A nanobody against an Actinomadura anti-sigma factor antagonist

The target, an anti-sigma factor antagonist from Actinomadura: MTSADRPAPPTGLSRERRPGATVVALRGELDMATAPALREALRIALRDPGALVVIDLADVTFCDASGLALLVGTRRRTEREGAAVVLAAPRPHLARLLEISGLDRYFSVHRTVEAAGLAGPGGGSAAA

The starting binder, a nanobody (VHH): EVQLVESGGGLVQAGGSLRLSCVASGITFDRIYMAWYRQPPGNERDWVATIIGGYTDYADSVKGRFTVSRDNAKNTLYLQMNSLEPEDTATYYCWDEDPDIWGQGTLVTVSS

Here is the predicted structure of the unmutated complex.
């Protein structure tokens, strides 16, 4: 279990259904200790996801390889059900990790949830 | 159904090398995510190495000695283990986050 040298926000998620999109906000640390519970919560939250899922990362304070794996697995599962998945608002550390891993070419990444929801996959293109 | 099968474990002297394989069936390796874990006797399962996208990462205890790689044509994940130490003795597992499955494990024993 990763030690918290500082108070960390509680790890969790919340979901909001919107016209044309489901928004899931992740919070806290995405790592080996938290990923199993988050995976199950994401599976439940993203049943019947509609056409677009936005993963809001604004409150994610830490992410390692296990956290990246959680995001990839979520995309795999959700796209098998016919919905596109986009990421929104990663903090600088996570944005850099996406870049280093090459996952910024795998995911459509947007600066805000609003931009992600309006543009769909690929930021500014007509979305499917 | 998805299955993972590890192989390549065995008995090796300290300082030696082994290469572990994990063959996946029922899924296509898409260059995204796989990981190796190990469970030393009497202990919890510990993360060893991850390959995700173009990114690899390693536990501090194995950096510089272990290398993860994959062969998409064979649906196989590899763990090259060099400079083995007795503390590397464990059952080694491969893992896929989706659908969250483990292989049966392959035992590595490193003798002094």
């Amino acid at each position: 279990m990763t030690s918290a040298d500082r108070p960390a926000p509680p790890t969790g998620l919340s979901r909001e259904r919107r016209p044309g999109a489901t928004v899931v906000a992740l919070r806290g640390e995405l790592d080996m200790a938290t990923a199993p519970a988050l995976r199950e919560a994401l599976r439940i939250a993203l049943r019947d996801p509609g056409a677009l899922v936005v993963i809001d990362l604004a409150d994610v304070t830490f992410c390692d390889a296990s956290g990246l794996a959680l995001l990839v697995g979520t995309r795999r599962r959700t796209e098998r059900e016919g919905a596109a998945v986009v990421l929104a608002a990663p903090r600088p550390h996570l944005a850099r990790l996406l870049e280093i891993s090459g996952l910024d070419r795998y995911f459509s990444v947007h600066r805000t949830v609003e931009a992600a929801g309006l543009a769909g996959p690929g930021g500014g293109s007509a979305a499917a | 159904e998805v299955q993972l099968v590890e192989s390549g474990g065995g008995l090796v002297q300290a300082g030696g090398s082994l290469r572990l394989s994990c063959v996946a069936s029922g899924i296509t390796f898409d260059r995204i995510y796989m990981a190796w874990y190990r469970q030393p006797p009497g202990n919890e399962r510990d993360w060893v190495a991850t390959i995700i996208g173009g990114y690899t990462d390693y536990a501090d205890s194995v950096k510089g000695r272990f290398t993860v790689s994959r062969d998409n044509a064979k649906n196989t994940l590899y763990l090259q283990m060099n400079s083995l130490e007795p503390e590397d003795t464990a059952t080694y597992y491969c893992w896929d986050e989706d659908p969250d499955i483990w292989g049966q494990g392959t035992l590595v024993t490193v003798s002094s």

The site is a mostly helical face of the target. It includes small and hydrophobic residues (A65, L68, A69, V72, L97, I100, L103, Y106), several arginines (R39, R76, R77, R80, R105) and the acidic D64 and E99. Residues are numbered sequentially along each chain, not by an antibody scheme. All structures and binding effects here are model predictions, and none is an experimental finding. The starting nanobody has no reliable placement on the target.

1. I52V is likely, relative to the starting design, to benefit binding. The binder now settles into a defined pose, with V52 of CDR2 against target A65 and L68. Valine keeps isoleucine's branched, hydrophobic character with one carbon fewer, which may fit this helix surface better, though there are no earlier contacts to compare. V52 is carried forward.

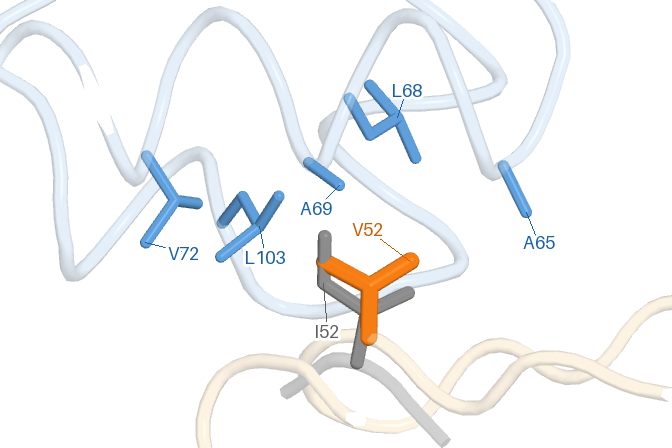
I52V near target A65, L68 and A69, with the old side chain gray, the new one orange and target residues blue. These views use one predicted model apiece and draw its polar contacts as dashes; the text follows the consensus of the predictions, so the two can differ.

2. The Y33M+E97Q variant is predicted to lose affinity, and its pose becomes uncertain. In the best design so far, Y33 of CDR1 rests on target A69, and E97 of CDR3 forms salt bridges with target R39 and R77. Neutral glutamine cannot make those bridges, a plausible cause, but the two substitutions cannot be separated here. Both are dropped.

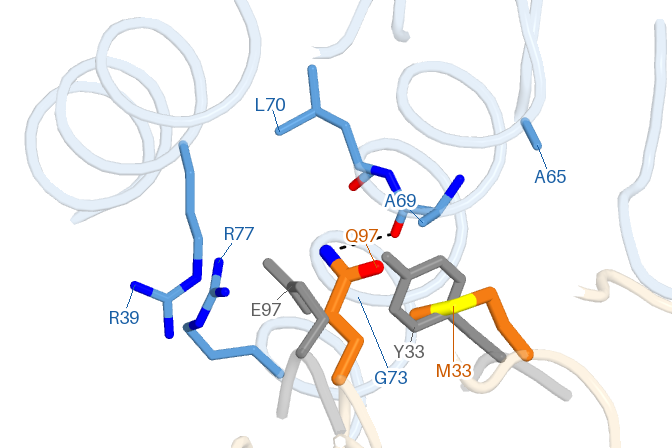
Y33M+E97Q with target R39, A69 and R77.

3. With G54R+D57E in place, the binder is expected to outperform the best design so far. In CDR2, R54 keeps glycine's main-chain hydrogen bond with target S101, lies against that residue, and adds hydrogen bonds to the backbone of target E99 and I100. Where D57 only grazed target A65, the longer E57 contacts D64 and A65 and hydrogen-bonds to the A65 backbone. These gains apparently outweigh having like charges nearby, R54 beside target R105 and E57 beside target D64. The pair is kept and shares the credit.

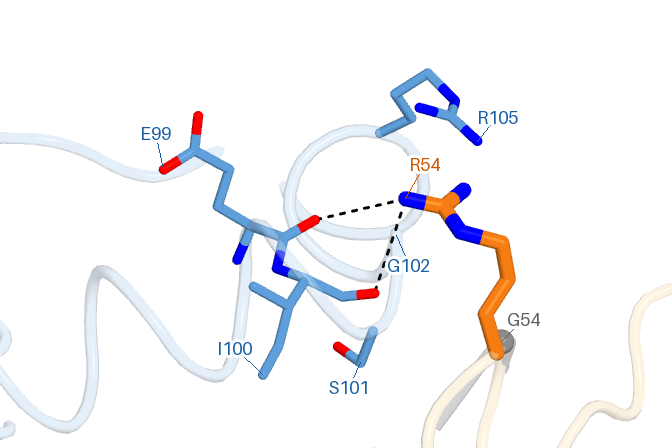
G54R with target E99, I100, S101 and R105.

4. In the R31L variant, the modelled bond with the target is about as strong as in the best design so far. R31 of CDR1 sits near the like charge of target R76. Leucine removes that charge but hardly reaches R76, while binder F29 comes into contact with it. The repulsion seems to cost little, and R31 stays.

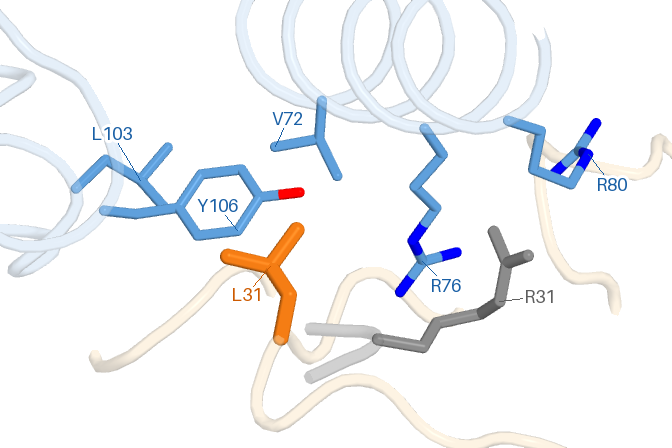
R31L with target R76, L103 and Y106.

5. Y55L+E57L is likely to be strongly detrimental to binding, and no dependable pose remains. Binder Y55 had covered target A65, L97, I100 and S101, while E57 held the backbone of A65. Leucine is smaller than the tyrosine and cannot make the glutamate's hydrogen bond, so either CDR2 substitution could be responsible. Neither is kept.

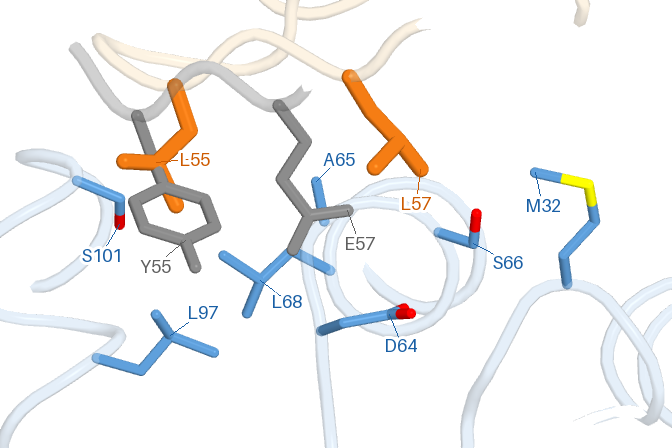
Y55L+E57L with target D64, A65, L97 and S101.

6. The Y55L variant is predicted to keep its affinity. Leucine still meets target A65 and L97, though it loses I100 and S101, so a smaller hydrophobic side chain appears adequate. That points to E57L, alone or in combination, as the trouble in variant 5. With nothing gained, Y55 stays.

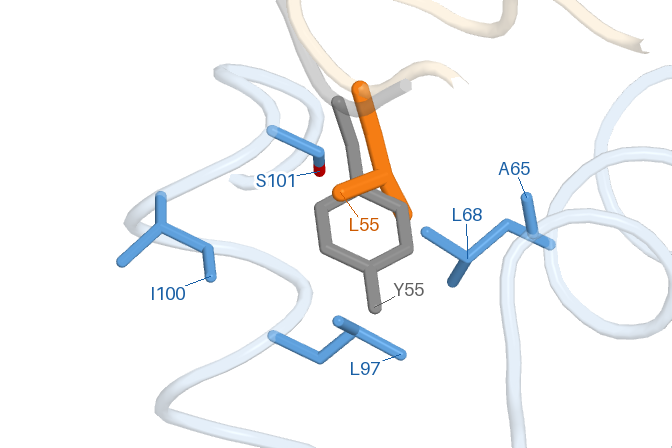
Y55L with target A65, L97, I100 and S101.

7. With I32K in place, the binder is expected to fall far short of the best design so far. I32 of CDR1 nestles against target V72 and Y106, whereas with lysine the binder cannot be placed reliably. Putting a charge on that hydrophobic surface, close to the target's arginines, is probably costly. I32 is retained.

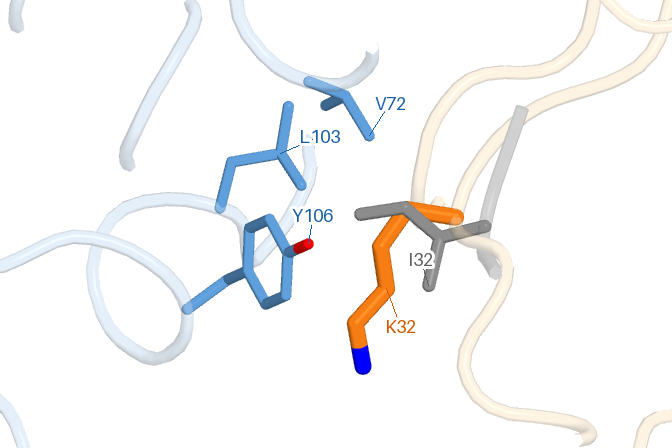
I32K with target V72, L103 and Y106.

8. In the Y33G variant, the computed bond is stronger than in the best design so far. Tyrosine leaned on target A69, and glycine merely brushes A69, V72 and R76. However, binder E97 now reaches target A69 and L70, although R54 loses its hydrogen bond to the target E99 backbone. Removing the ring may let CDR3 settle closer to the helix. G33 is carried forward.

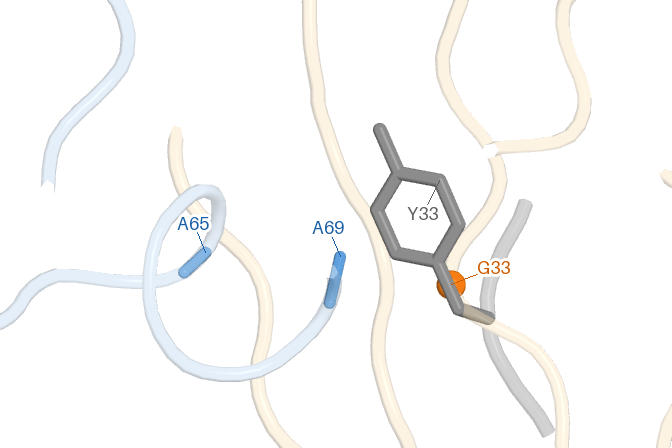
Y33G with target A65 and A69.

9. G33L is likely to be neutral for binding. Leucine trades glycine's glancing contacts for firmer contact with target A69. There is evidently room for a side chain, so the gain in variant 8 may owe more to losing tyrosine than to glycine itself. G33 stays.

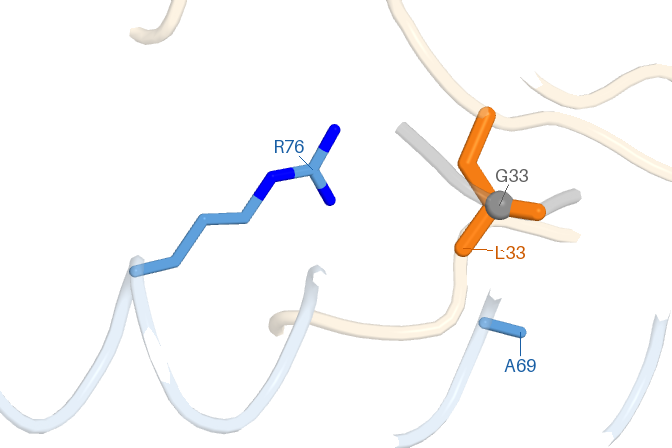
G33L with target A69 and R76.

10. The Y55Q variant is predicted to lose much of its affinity. Glutamine still touches target L97, I100 and S101 and exchanges A65 for L68, while binder E97 slips off target A69 and R31 moves away from target R76. Since leucine was tolerated with less contact, the likely problem is a polar amide in a largely hydrophobic patch. Y55 is retained.

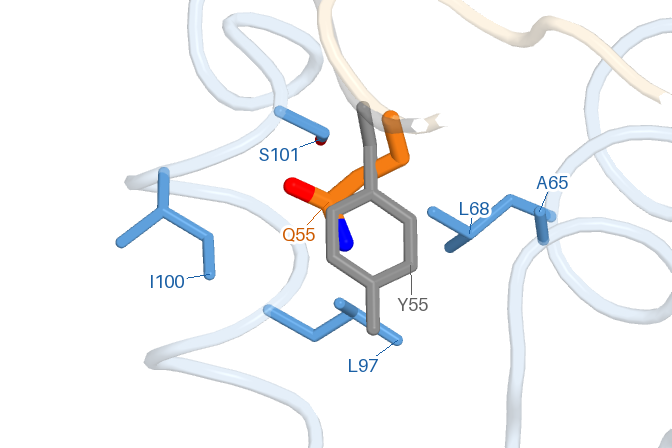
Y55Q with target L68, L97, I100 and S101.

11. With E57R in place, the binder is expected to underperform the best design so far by a wide margin. One might think arginine would pair with target D64, but it only rests on A65, losing both the D64 contact and the backbone hydrogen bond. A carboxylate can accept a bond from a backbone NH, which neither arginine's nor leucine's side chain can do, and that seems to matter more than charge matching. E57 stays.

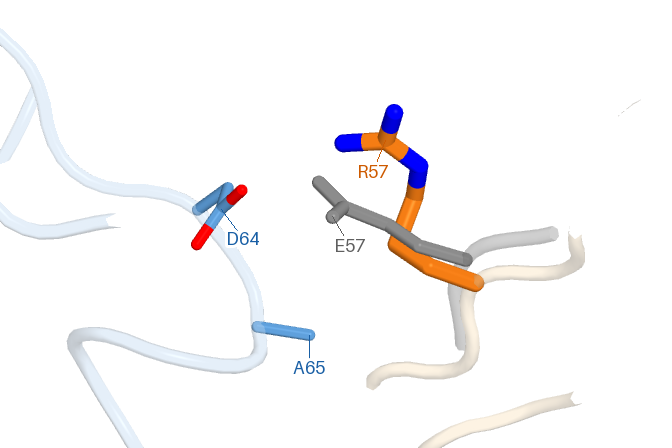
E57R with target D64 and A65.

12. In the T50D+Y55L variant, the modelled bond is much weaker than in the best design so far. In CDR2, D50 keeps threonine's contact with target A65 and adds a hydrogen bond to S66, while L55 holds A65, L97 and S101 but loses I100. Y55L was neutral earlier, albeit with Y33 present, so suspicion falls on the aspartate. One hydrogen bond may not repay burying a charge near target D64. Both are dropped.

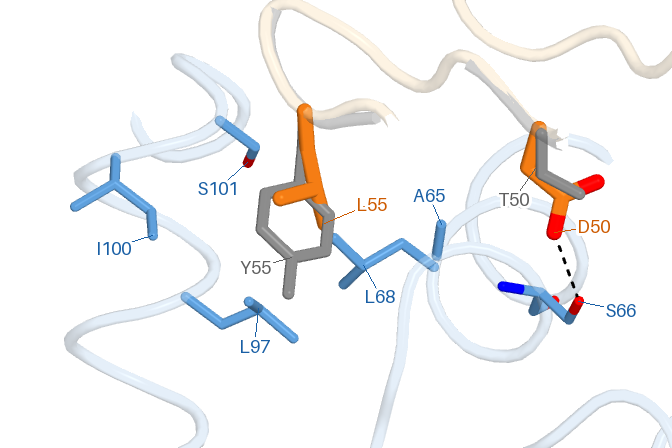
T50D+Y55L with target A65, S66, L97 and S101.

13. F29L+P99Y is likely to be strongly beneficial for binding. In CDR3, P99 only skimmed target R43, whereas Y99 lies against target R80, and aromatic rings make good partners for arginine. Position 29 in CDR1 has no persistent target contact before or after, but its neighbours shift: the T28 backbone hydrogen-bonds to target R76, and R31 leaves R76 and meets target L103. Binder Y55 gains target L68, while E97 gives up some close contact with target R39 and L70. The whole interface seems to reseat, and either substitution could contribute. Both are carried forward.

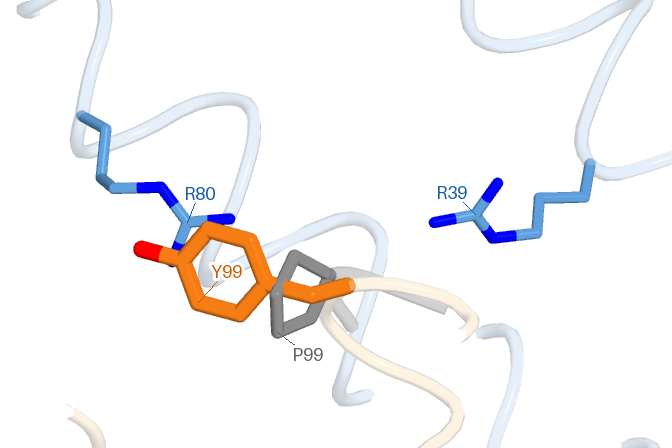
P99Y with target R39 and R80.

14. The R31K+Y55L variant is predicted to hold its affinity. Lysine lies along target L103 and Y106 as arginine did, presumably using its aliphatic stem. L55 keeps target A65 and S101 but loses L68, L97 and I100, and the contacts do not explain why that costs so little. Neither substitution is adopted.

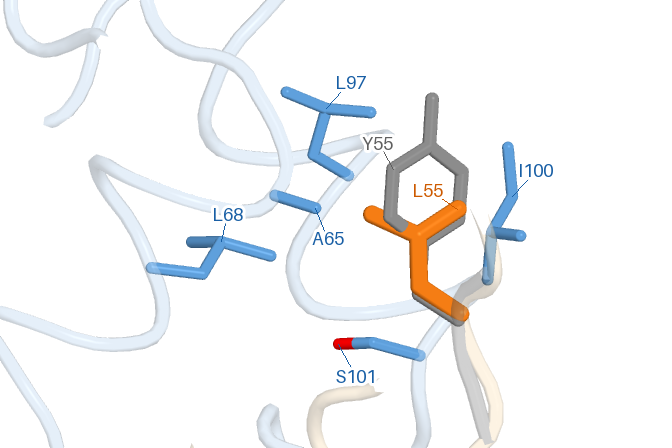
Y55L with target A65, L68, L97, I100 and S101.

15. With T28S+G33S in place, the binder is expected to do far worse than the best design so far. S28 loses the main-chain hydrogen bond to target R76, and S33 presses on target A69 and V72, where glycine just grazed A69. Binder R31 leaves target L103 and Y106, I32 moves from target R76 to V72 and Y106, and V52 picks up target L103. CDR1 appears to be displaced, though by which serine is unclear. Both are dropped.

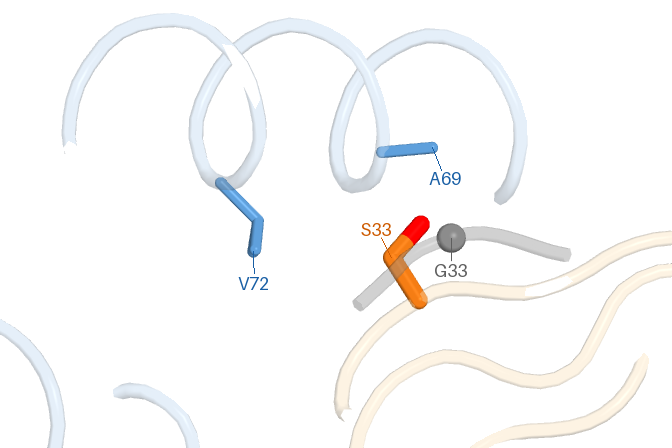
G33S with target A69 and V72.

16. In the E97R variant, the computed bond is far weaker than in the best design so far. Binder E97 engages target R39 and R77 through salt bridges and main-chain hydrogen bonds, and touches A69. Arginine loses all of this and contacts S66 instead. Binder D98 also loses its hydrogen bond to target R77 and salt bridge with R80, and T28 releases target R76. A positive charge among these arginines probably disrupts the whole network. E97 stays.

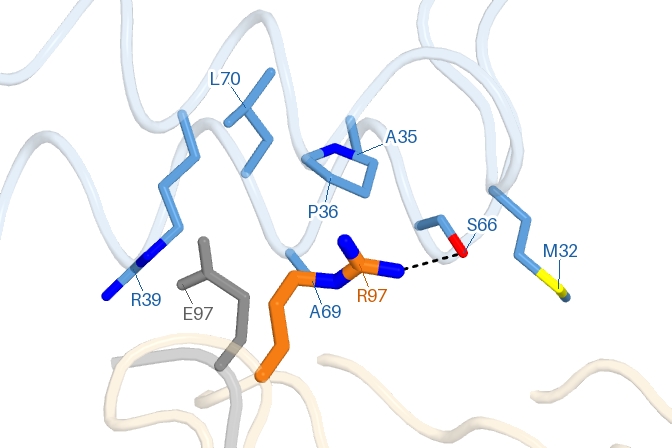
E97R with target R39, S66, A69 and L70.

17. E97L is likely to be detrimental to binding. Leucine keeps the main-chain hydrogen bond to target R39 and touches S66, but forfeits the salt bridges. Binder D98 gains target G73 while losing hydrogen bonds to R39 and R77 and its close contact with R76. The drop is smaller than with arginine, consistent with removing an attraction without adding repulsion. E97 is retained.

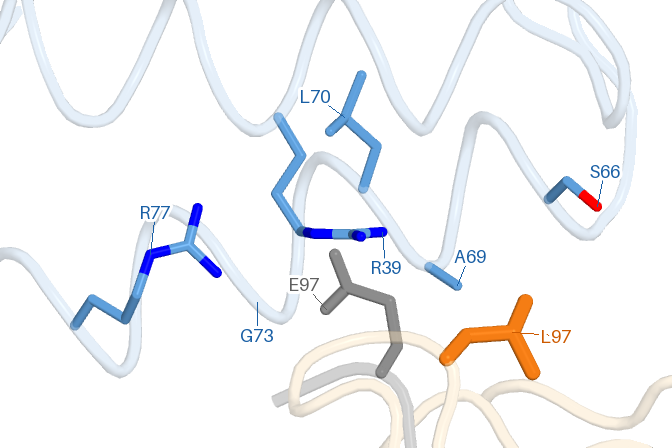
E97L with target R39, S66, A69 and R77.

18. The G33L+D100Y variant is predicted to lose affinity heavily, and its pose is no longer well defined. Binder G33 made only light contact with target A69, as did D100 of CDR3 with target R39, so lost contacts explain little. G33L was neutral before, which casts suspicion on replacing an acid with a bulky ring near the arginines, but leucine may also fit less well since variant 13. Both are dropped.

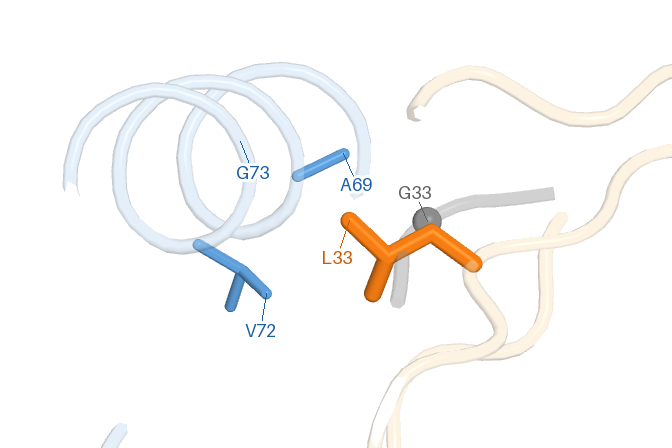
G33L with target A69, V72 and G73.

The best design overall is variant 13, carrying F29L+Y33G+I52V+G54R+D57E+P99Y. It has a confidently modelled interface and is predicted to bind far better than the start.

Its sequence: EVQLVESGGGLVQAGGSLRLSCVASGITLDRIGMAWYRQPPGNERDWVATIVGRYTEYADSVKGRFTVSRDNAKNTLYLQMNSLEPEDTATYYCWDEDYDIWGQGTLVTVSS

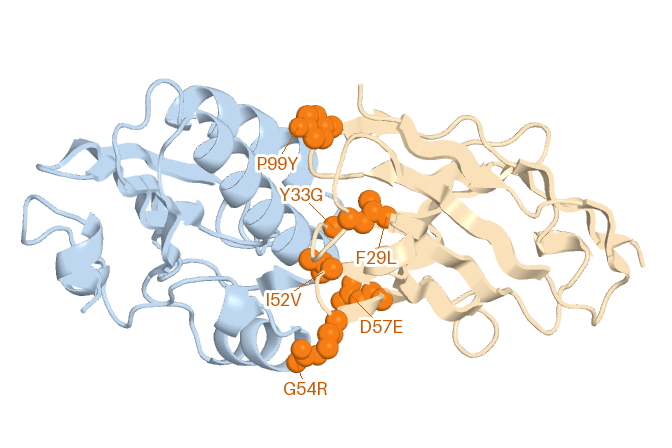
The final complex, with the target pale blue, the binder pale orange and side chains that differ from the start as orange spheres.

The predictions favor a binder that serves two kinds of surface on this target. Against the arginines R39, R76, R77 and R80, they favor acidic CDR3 side chains, above all E97, with D98 (never varied) and Y99 alongside and the T28 backbone holding R76. Against the hydrophobic surface, they favor valine at binder position 52 and tyrosine or leucine at 55, while R31 covers target L103 and Y106 and framework W47 meets target M32. Isoleucine suits position 32, and glycine is the safest choice at 33. R54 and E57, introduced together, bond to the target backbone at S101 and A65.

They disfavor lysine at binder position 32, glutamine at 55, arginine at 57, and a basic or hydrophobic residue at 97. E57L, T50D, D100Y and T28S+G33S are also suspect, though each was tested only in combination. A nearby like charge is not in itself a reason to replace a residue that makes a good backbone hydrogen bond.